The target was the DUF427 domain-containing protein, with the sequence: MAKAVWKGATLAESDRYEVVEGNVYFPPEALNQAYFQPSDTHTVCGWKGTASYYPIVVNGEVNRDAAWYYPDPKPAAANIKGYVAFWRGVQVTR

The starting antibody Fv, with its heavy chain (HC) and light chain (LC) each numbered sequentially, was: VH: QITLKESGPTLVKPTQTLTLTCTVSGFSLTTNSINWIRQPPGKALEWLGVIYFHGEKQYNAAFMSRLTITKDNSKNQVVLTMNNMDPVDTATYYCARSLGVGPLAYLGYWGQGTLVTVSS VL: DIQMTQSPSSLSASVGDRVTITCKASQDISESIAWYQQKPGKAPKLLIYDTTVRNTGVPDRFSGSGYGTDFTFTISSLQPEDIATYFCQQVAGSPYTFGQGTKLEIK

The two are predicted to dock like this:
């Protein structure tokens, strides 16, 4: 069971997840969508492709781009297509 | 303890091929990527390229015609090969590993570096 | 390539002073910047990543701020051991370019 928590809110929880480069990637169906907002931020990884981001909002507090995902990954990262990983102080346990 | 150490020749003649080895300890090359960076004396650092944990590579376009990065996971070694060396390639060469925090490669672990002089 | 323009190229300050160094990116890099300290003959040491986050063991007198193209690195109260060259790096897109550096001296 993997779990992502920020400021007491469970952002994602799943028995299904991937671990890539030490980061836990949650399937998109495991997200508690109410905490996620859109972002225009993009960054490029040479082997995974272009990352997109979600700000996390809990009780009006914003954690800017604290989640990332690859909506259209390069082939070597196909197993995490659309999966969401967390950073910037989000607590991830598994 | 995570360590990286560069080794190889300190003097290379123009037109020769440079081969440097980065030997790592305290982590596995099967789960971590290794970057190469150089610094000409008194000048800015230049990112050269990366070999990812699964063996794919990415090179800085400015160097890609003469740069090759390879590795041997079982020997904990990453090898930089740079062809056709020129005096402007005189620099300290570093290997480095990211922190592994988030989606971006922030270089948190560096070798001590090795100075390579290219001179007749 | 994304260019990182760092200023000043050198500065001299007294112990206890507040020191500010800036980097300007040639295009929007959001928050994807790192700051390094390099002492003579040594490898760079990562101080700040993701604009504001101090690396493990970095004293709280070191801080970073900014967003987009304009970034600031601050030493709140300069100590004698802070003599070094400081530089930024963007990691938003390959090649991961560095600033030219700021040589910091104590007067």
């Amino acid at each position: 069971m993997a779990k992502a928590v920020w400021k007491g809110a469970t952002l994602a929880e799943s028995d299904r997840y991937e671990v890539v480069e030490g980061n836990v990637y949650f399937p998109p169906e495991a997200l508690n969508q109410a905490y996620f907002q859109p972002s225009d931020t993009h960054t490029v990884c040479g082997w995974k492709g272009t990352a997109s981001y979600y700000p996390i909002v809990v009780n009006g507090e914003v954690n800017r781009d604290a989640a990332w995902y690859y909506p259209d990954p390069k082939p070597a990262a196909a197993n995490i297509k659309g999966y969401v990983a967390f950073w910037r102080g989000v607590q991830v346990t598994r | 303890q995570i360590t990286l150490k560069e080794s190889g020749p300190t003097l290379v003649k123009p037109t020769q091929t440079l081969t440097l080895t980065c030997t790592v300890s305290g982590f596995s090359l099967t789960t971590n990527s290794i970057n190469w960076i150089r610094q000409p004396p008194g000048k800015a650092l230049e990112w050269l390229g990366v070999i990812y944990f699964h063996g794919e590579k990415q090179y800085n376009a400015a160097f890609m015609s003469r740069l090759t990065i390879t590795k041997d996971n079982s020997k904990n070694q990453v090898v930089l090969t740079m062809n056709n060396m020129d005096p402007v390639d005189t620099a300290t060469y570093y290997c480095a590993r990211s922190l592994g925090v988030g989606p971006l490669a922030y270089l948190g672990y560096w070798g001590q570096g090795t100075l390579v002089t290219v001179s007749s | 390539d994304i260019q990182m323009t760092q200023s000043p190229s050198s500065l001299s300050a007294s112990v206890g002073d507040r020191v500010t160094i800036t980097c300007k990116a040639s295009q929007d890099i959001s928050e994807s910047i790192a700051w390094y300290q390099q002492k003579p003959g040594k490898a760079p040491k990562l101080l700040i990543y993701d604009t504001t986050v101090r690396n493990t063991g970095v004293p709280d007198r070191f801080s970073g701020s900014g967003y987009g193209t304009d970034f600031t690195f601050t030493i709140s109260s300069l100590q004698p051991e802070d003599i070094a060259t400081y530089f930024c790096q963007q990691v938003a897109g390959s090649p991961y370019t560095f600033g030219q550096g700021t040589k910091l001296e104590i007067k």

All structures and binding outcomes here are predictions, with no experimental measurements behind them.

## Variant 1: CDR-H3 and CDR-L1

HC Pro103Leu with LC Ser30Ala ranked far worse than the starting design, which remained the running best. HC Pro103 had nestled against target Tyr53, Trp68 and Trp87, whereas LC Ser30 had only grazed target Thr41 and Asp65. The variant could not be placed reliably on the target. Losing the proline's compact fit against three aromatic rings seemed the likelier cause, although the two changes were not separated.

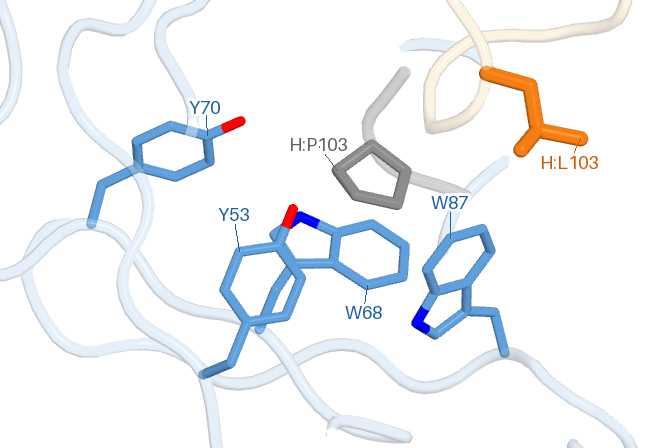
HC Pro103Leu is laid onto the earlier design's pose, with the old side chain gray, the new one orange, and target Tyr53, Trp68, Tyr70 and Trp87 blue. In every panel, a dashed line is a polar contact in that particular model; the discussion ignores those that don't recur across predictions.

## Variant 2: CDR-H3

HC Gly102Phe scored far below the running best. The glycine had lightly touched target Asn23, Trp68 and Trp87, and with phenylalanine no dependable binding mode emerged. Glycine needs little room and allows backbone angles that other residues disfavor, and either property may have mattered here.

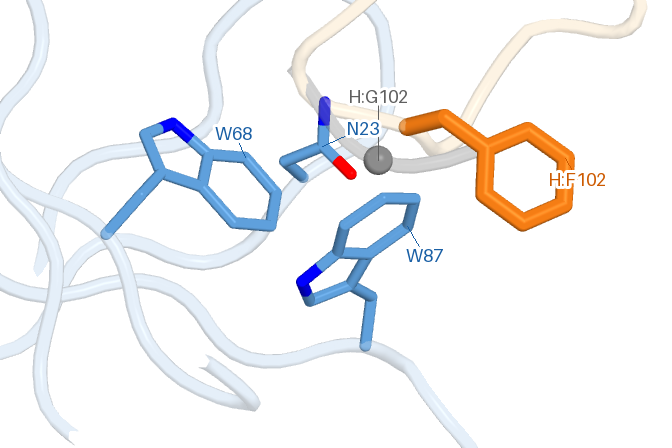
HC Gly102Phe is shown with target Asn23, Trp68 and Trp87.

## Variant 3: CDR-H2

HC Tyr52Asn was expected to reduce affinity sharply. The tyrosine had lain against target Gly46 and Trp47 and hydrogen-bonded to the Gly46 backbone, while the variant's position on the target was uncertain. Asparagine can form hydrogen bonds too, but it probably lacked the reach and the broad ring needed to cover this target loop.

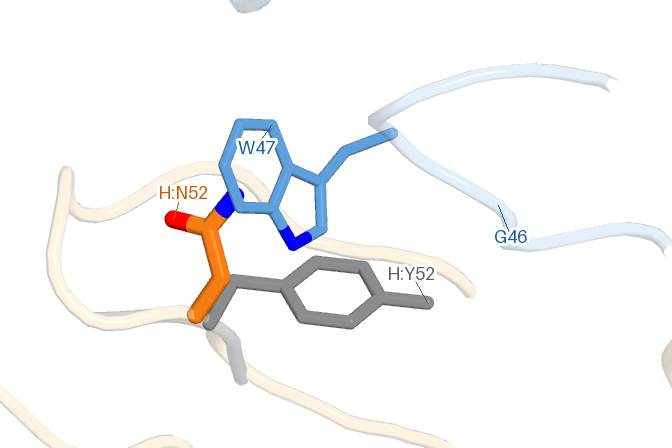
HC Tyr52Asn is shown with target Gly46 and Trp47.

## Variant 4: CDR-H3

HC Val101Ile left predicted binding essentially unchanged and was not kept. Valine and isoleucine both just brushed target Trp87. The extra carbon found no new partner, consistent with a position at the margin of the interface.

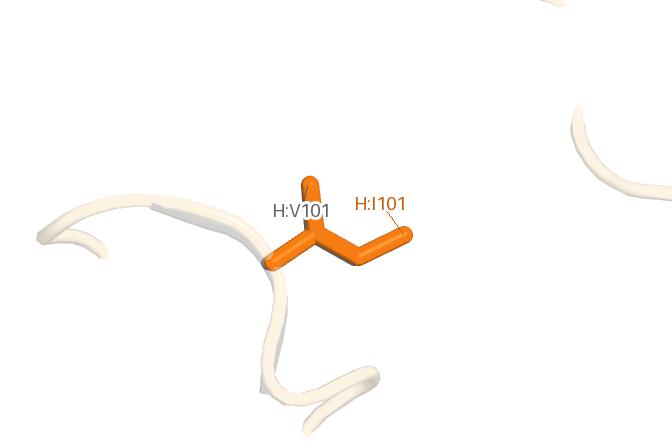
HC Val101Ile is shown with no target residue close enough to be drawn.

## Variant 5: CDR-H3

HC Gly102Leu underperformed the running best in silico. Leucine pressed against target Trp87, but the glycine's light contacts with target Asn23 and Trp68 disappeared. The penalty was milder than with phenylalanine, yet it again suggested that a side chain here disturbed the way the loop settled onto the target.

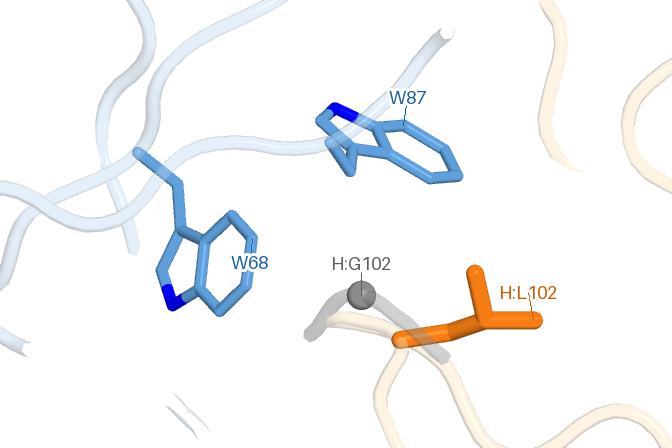
HC Gly102Leu is shown with target Trp68 and Trp87.

## Variant 6: CDR-H2

With HC His54Tyr, predicted binding was greatly reduced. Tyrosine kept the histidine's contact with target Trp47 and also reached target Ala76. Elsewhere, however, HC Tyr52 lost both its hydrogen bond and its packing with target Gly46, and HC Leu104 came away from target Thr43. The larger ring may have shifted the binder, gaining one local contact at the expense of more valuable ones.

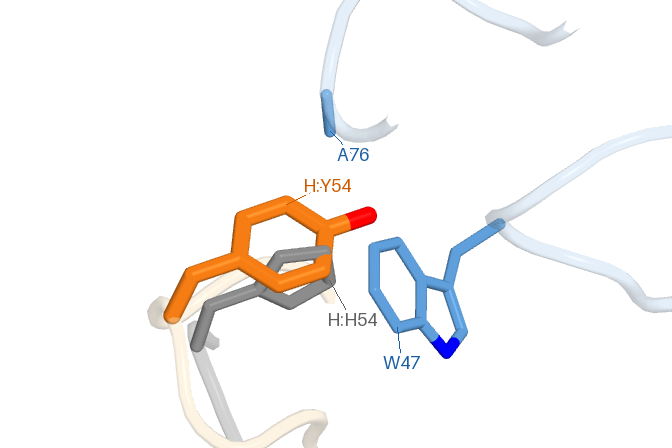
HC His54Tyr is shown with target Trp47 and Ala76.

## Variant 7: CDR-H2

HC His54Asn with HC Gln58Asn ranked better, and the pair was carried forward in the new running best. HC Asn54 still rested on target Trp47, and HC Asn58 sat against target Gly46, which the glutamine had only skimmed. The unchanged HC Glu56 also gained contact with target Trp47 and Ala76. Smaller polar side chains plausibly let CDR-H2 fit more closely, but neither change could be credited alone.

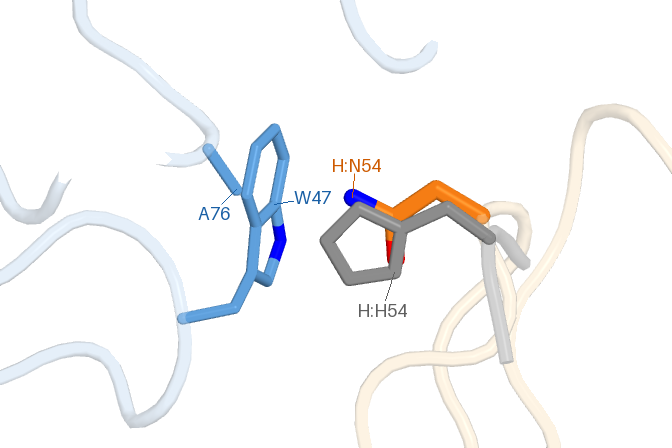
HC His54Asn is shown with target Trp47 and Ala76.

## Variant 8: CDR-H3

HC Pro103Ile scored far below the running best. The proline's packing against target Tyr53, Trp68 and Trp87 gave way to a complex too uncertain to interpret. Made alone, this change indicated that a hydrophobic side chain was not sufficient. The proline ring's shape, or its restraint of the loop backbone, was probably what suited this aromatic patch.

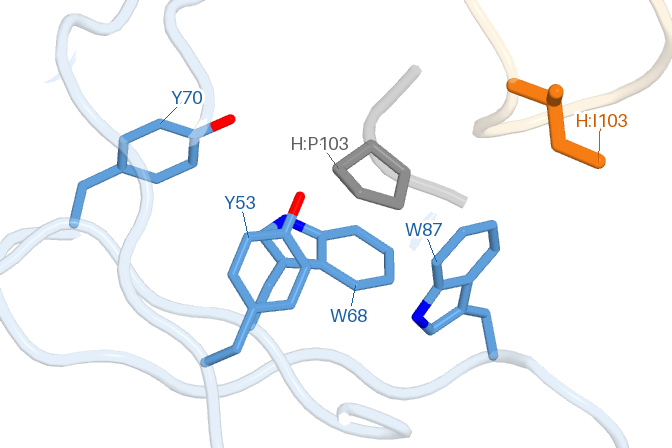
HC Pro103Ile is laid onto the earlier design's pose beside target Tyr53, Trp68, Tyr70 and Trp87.

## Variant 9: CDR-H3 and CDR-L1

HC Tyr106Phe with LC Ser32Ala was expected to enhance affinity, and both changes joined the running best. HC Phe106 met target Trp87, whereas the tyrosine had made no persistent contact, and HC Leu104 also reached that tryptophan. LC Ala32 gave up the serine's faint touch on target Thr43. Each change removed a hydroxyl, which may have eased nonpolar packing around target Trp87, though their separate contributions were unknown.

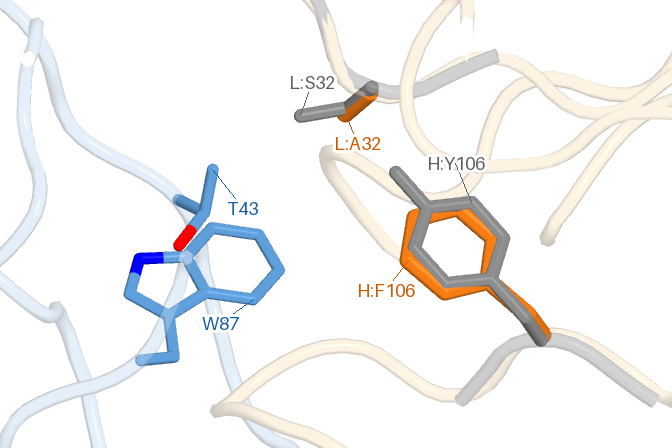
HC Tyr106Phe and LC Ser32Ala are shown with target Thr43 and Trp87.

## Variant 10: CDR-H2 and CDR-L2

HC Asn58Leu with LC Asp50Asn ranked far worse than the running best. LC Asn50 stayed against target Trp87 but, being neutral, lost the aspartate's salt bridge to target Arg88. HC Leu58 made only marginal contact with target Gly46, where asparagine had fitted closely. HC Glu56 also parted from target Ala76, and HC Leu104 from target Trp87. The missing charge pair, the looser CDR-H2 fit or both could have caused the drop.

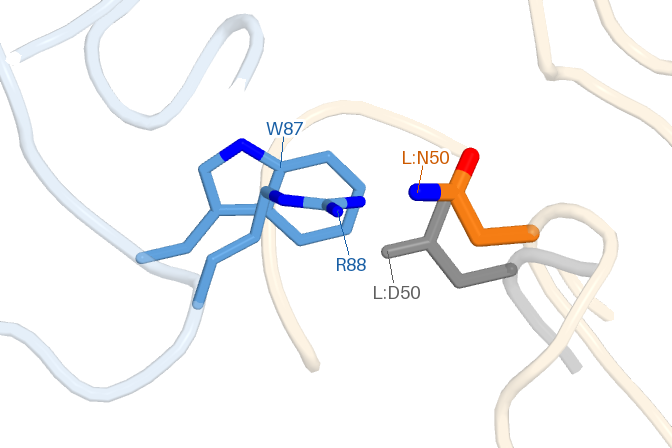
LC Asp50Asn is shown with target Trp87 and Arg88.

## Variant 11: CDR-H3 and CDR-L3

HC Phe106His with LC Ala92Leu underperformed by a wide margin in silico. The more polar histidine retained only a trace of the phenylalanine's contact with target Trp87. LC Leu92 preserved the alanine's backbone hydrogen bond to target Val44 and added packing against target Thr43. The contacts therefore pointed toward the histidine as the liability, but the paired changes could not establish that.

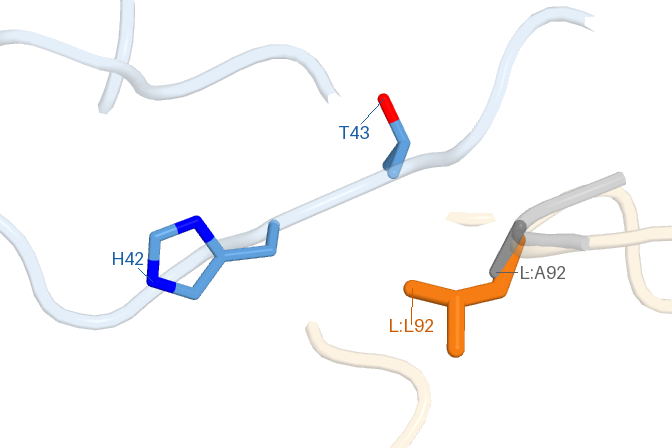
LC Ala92Leu is shown with target His42 and Thr43.

## Variant 12: CDR-L2

LC Thr51Asn scored above the running best and was carried forward. Neither residue made a lasting contact with the target. The visible difference lay in CDR-L1, where LC Glu31 no longer sat close to the similarly charged target Asp65. An indirect easing of that repulsion was a possible explanation.

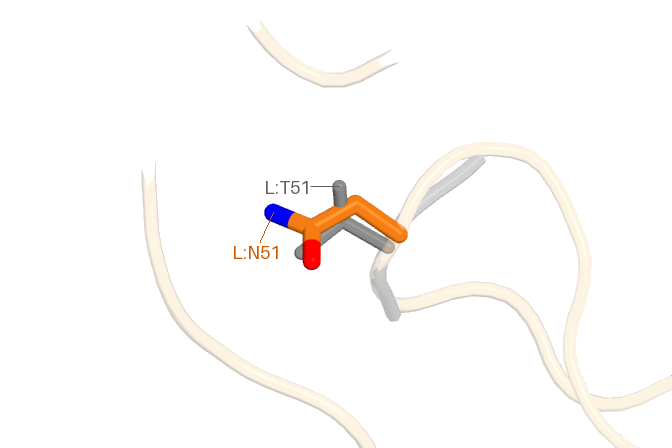
LC Thr51Asn is shown with no target residue close enough to be drawn.

## Variant 13: CDR-H3

HC Leu104Tyr strongly reduced predicted binding. Like leucine, tyrosine lay against target Thr43, and it also contacted target Trp87 and Tyr53, hydrogen-bonding to the latter. These apparently favorable contacts did not explain the loss. Accommodating a rigid ring with a polar tip may have carried a cost that they did not reveal.

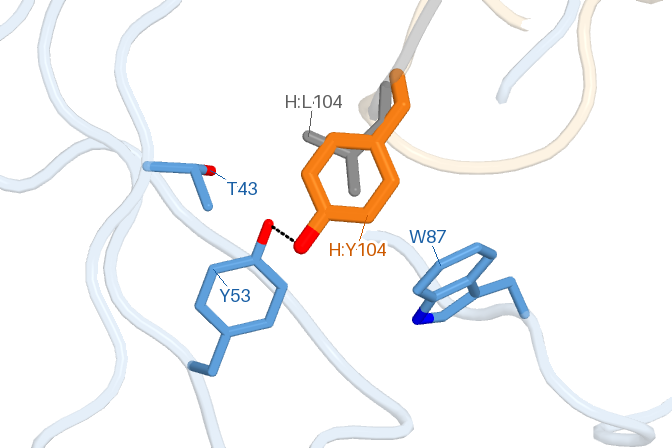
HC Leu104Tyr is shown with target Thr43, Tyr53 and Trp87.

## Variant 14: CDR-H3

HC Leu104Asn ranked far worse than the running best. Asparagine retained the leucine's contact with target Thr43 and added a hydrogen bond to it, while LC Ser30 gained one to target Thr41. Polar groups must shed water to enter an interface, and new hydrogen bonds do not always repay that cost. Together with the tyrosine result, this suggested a preference for leucine's shape and nonpolar character.

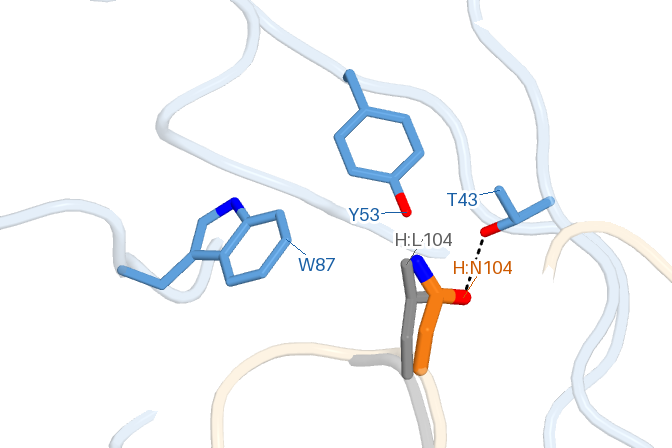
HC Leu104Asn is shown with target Thr43, Tyr53 and Trp87.

## Variant 15: CDR-H3

HC Val101His scored about level with the running best, so valine stayed. Histidine turned a glancing contact with target Trp87 into fuller packing and hydrogen-bonded to target Asn23. Those additions brought no clear net benefit, and the position appeared tolerant, as it had with isoleucine.

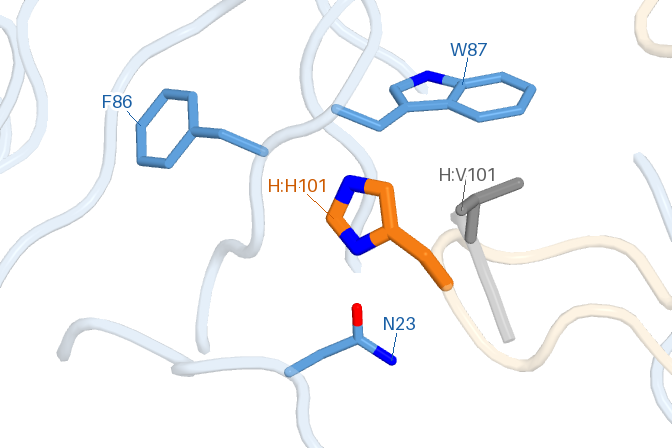
HC Val101His is shown with target Asn23, Phe86 and Trp87.

## Variant 16: CDR-H3

HC Gly100Ile improved predicted binding and became part of the running best. The glycine had made no consistent contact, whereas isoleucine leaned against target Glu21, whose side chain offers nonpolar carbons as well as a charge. HC Val101 now packed against target Trp87, and the HC Gly102 backbone hydrogen-bonded to target Asn23. The branched side chain may have both added contact surface and steadied the loop.

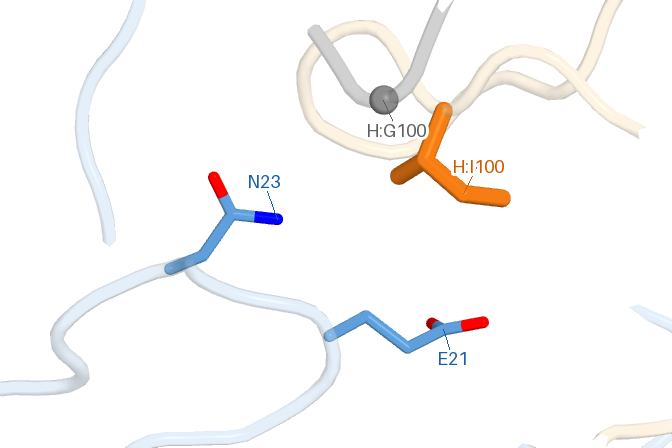
HC Gly100Ile is shown with target Glu21 and Asn23.

## Variant 17: CDR-L3

LC Ala92Tyr ranked about the same as the running best and was not adopted. The backbone-to-backbone hydrogen bond with target Val44 persisted. Tyrosine also lay along target His42 and Thr43 and hydrogen-bonded to the His42 backbone. The main chain seemed to supply the useful interaction here, leaving room for a larger side chain without rewarding it.

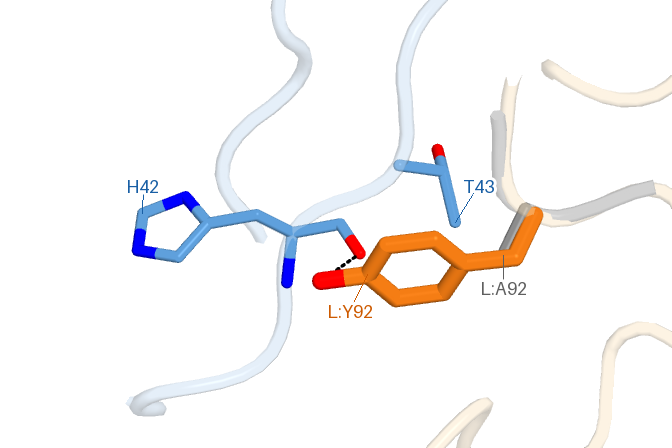
LC Ala92Tyr is shown with target His42 and Thr43.

## Variant 18: CDR-H3

HC Gly102Asn was expected to reduce affinity greatly. Asparagine contacted target Glu21, Asn23 and Trp68, but the glycine's backbone hydrogen bond to Asn23 was lost, as was the contact between HC Ile100 and target Glu21. Aromatic, aliphatic and polar replacements had all ranked lower, implying that the loop fitted best with no side chain here.

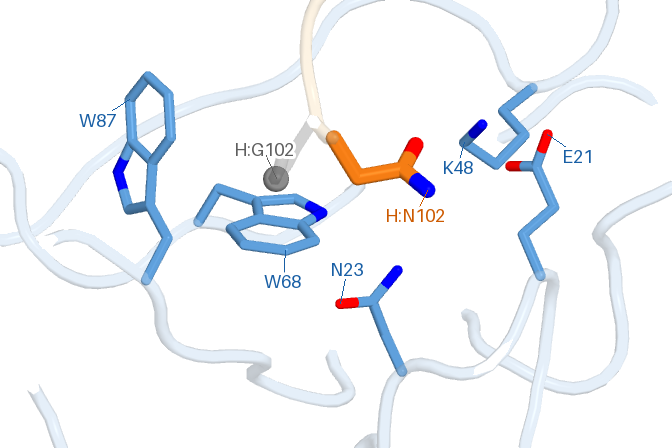
HC Gly102Asn is shown with target Glu21, Asn23, Lys48, Trp68 and Trp87.

## The overall best

Variant 16 was the overall best and ranked far better than the starting design, with a confidently predicted interface. It carried HC His54Asn, Gln58Asn, Gly100Ile and Tyr106Phe, together with LC Ser32Ala and Thr51Asn.

Its sequence was: VH: QITLKESGPTLVKPTQTLTLTCTVSGFSLTTNSINWIRQPPGKALEWLGVIYFNGEKNYNAAFMSRLTITKDNSKNQVVLTMNNMDPVDTATYYCARSLIVGPLAFLGYWGQGTLVTVSS VL: DIQMTQSPSSLSASVGDRVTITCKASQDISEAIAWYQQKPGKAPKLLIYDNTVRNTGVPDRFSGSGYGTDFTFTISSLQPEDIATYFCQQVAGSPYTFGQGTKLEIK

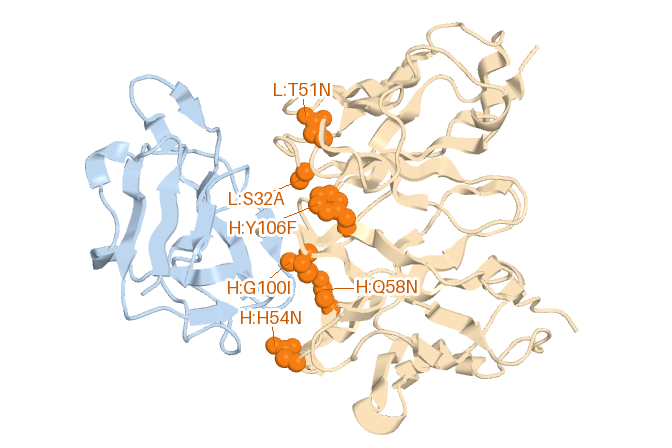
The whole final complex is shown with the target pale blue, the binder pale orange, and side chains that differ from the start as orange spheres.

## What the predictions favored

In CDR-H3, the predictions favored HC Gly102 with its backbone bonded to target Asn23, HC Pro103 against target Tyr53, Trp68 and Trp87, and aliphatic HC Leu104 against target Thr43 and Trp87. Every variant that altered these three positions ranked lower. Isoleucine was preferred to glycine at HC 100, beside target Glu21, while HC 101 tolerated both alternatives tried.

Around target Gly46 and Trp47, they favored aromatic HC Tyr52, accompanied by HC Phe53 and Glu56, which were never varied. The small, polar asparagines at HC 54 and 58 were supported only as a pair, as were HC Phe106 and LC Ala32. Neither HC Asn54 nor Phe106 remained a clear contact in the final model.

The best-ranked LC offered acidic side chains to the target's arginines, with LC Glu31 bridging to Arg64 and Arg88, and LC Asp50 to Arg88. LC Tyr67 rested on target Arg64, LC Ala92 and Tyr96 hydrogen-bonded to the target Val44 backbone, and LC Asn51 appeared to help indirectly.

The predictions argued against any side chain tried at HC 102, tyrosine at HC 54, asparagine at HC 52 and polar groups at HC 104. Less directly, they cautioned against neutralizing LC Asp50 or placing histidine at HC 106. Extra contacts alone did not ensure a better rank, particularly when they displaced existing hydrogen bonds to target Gly46 or Asn23.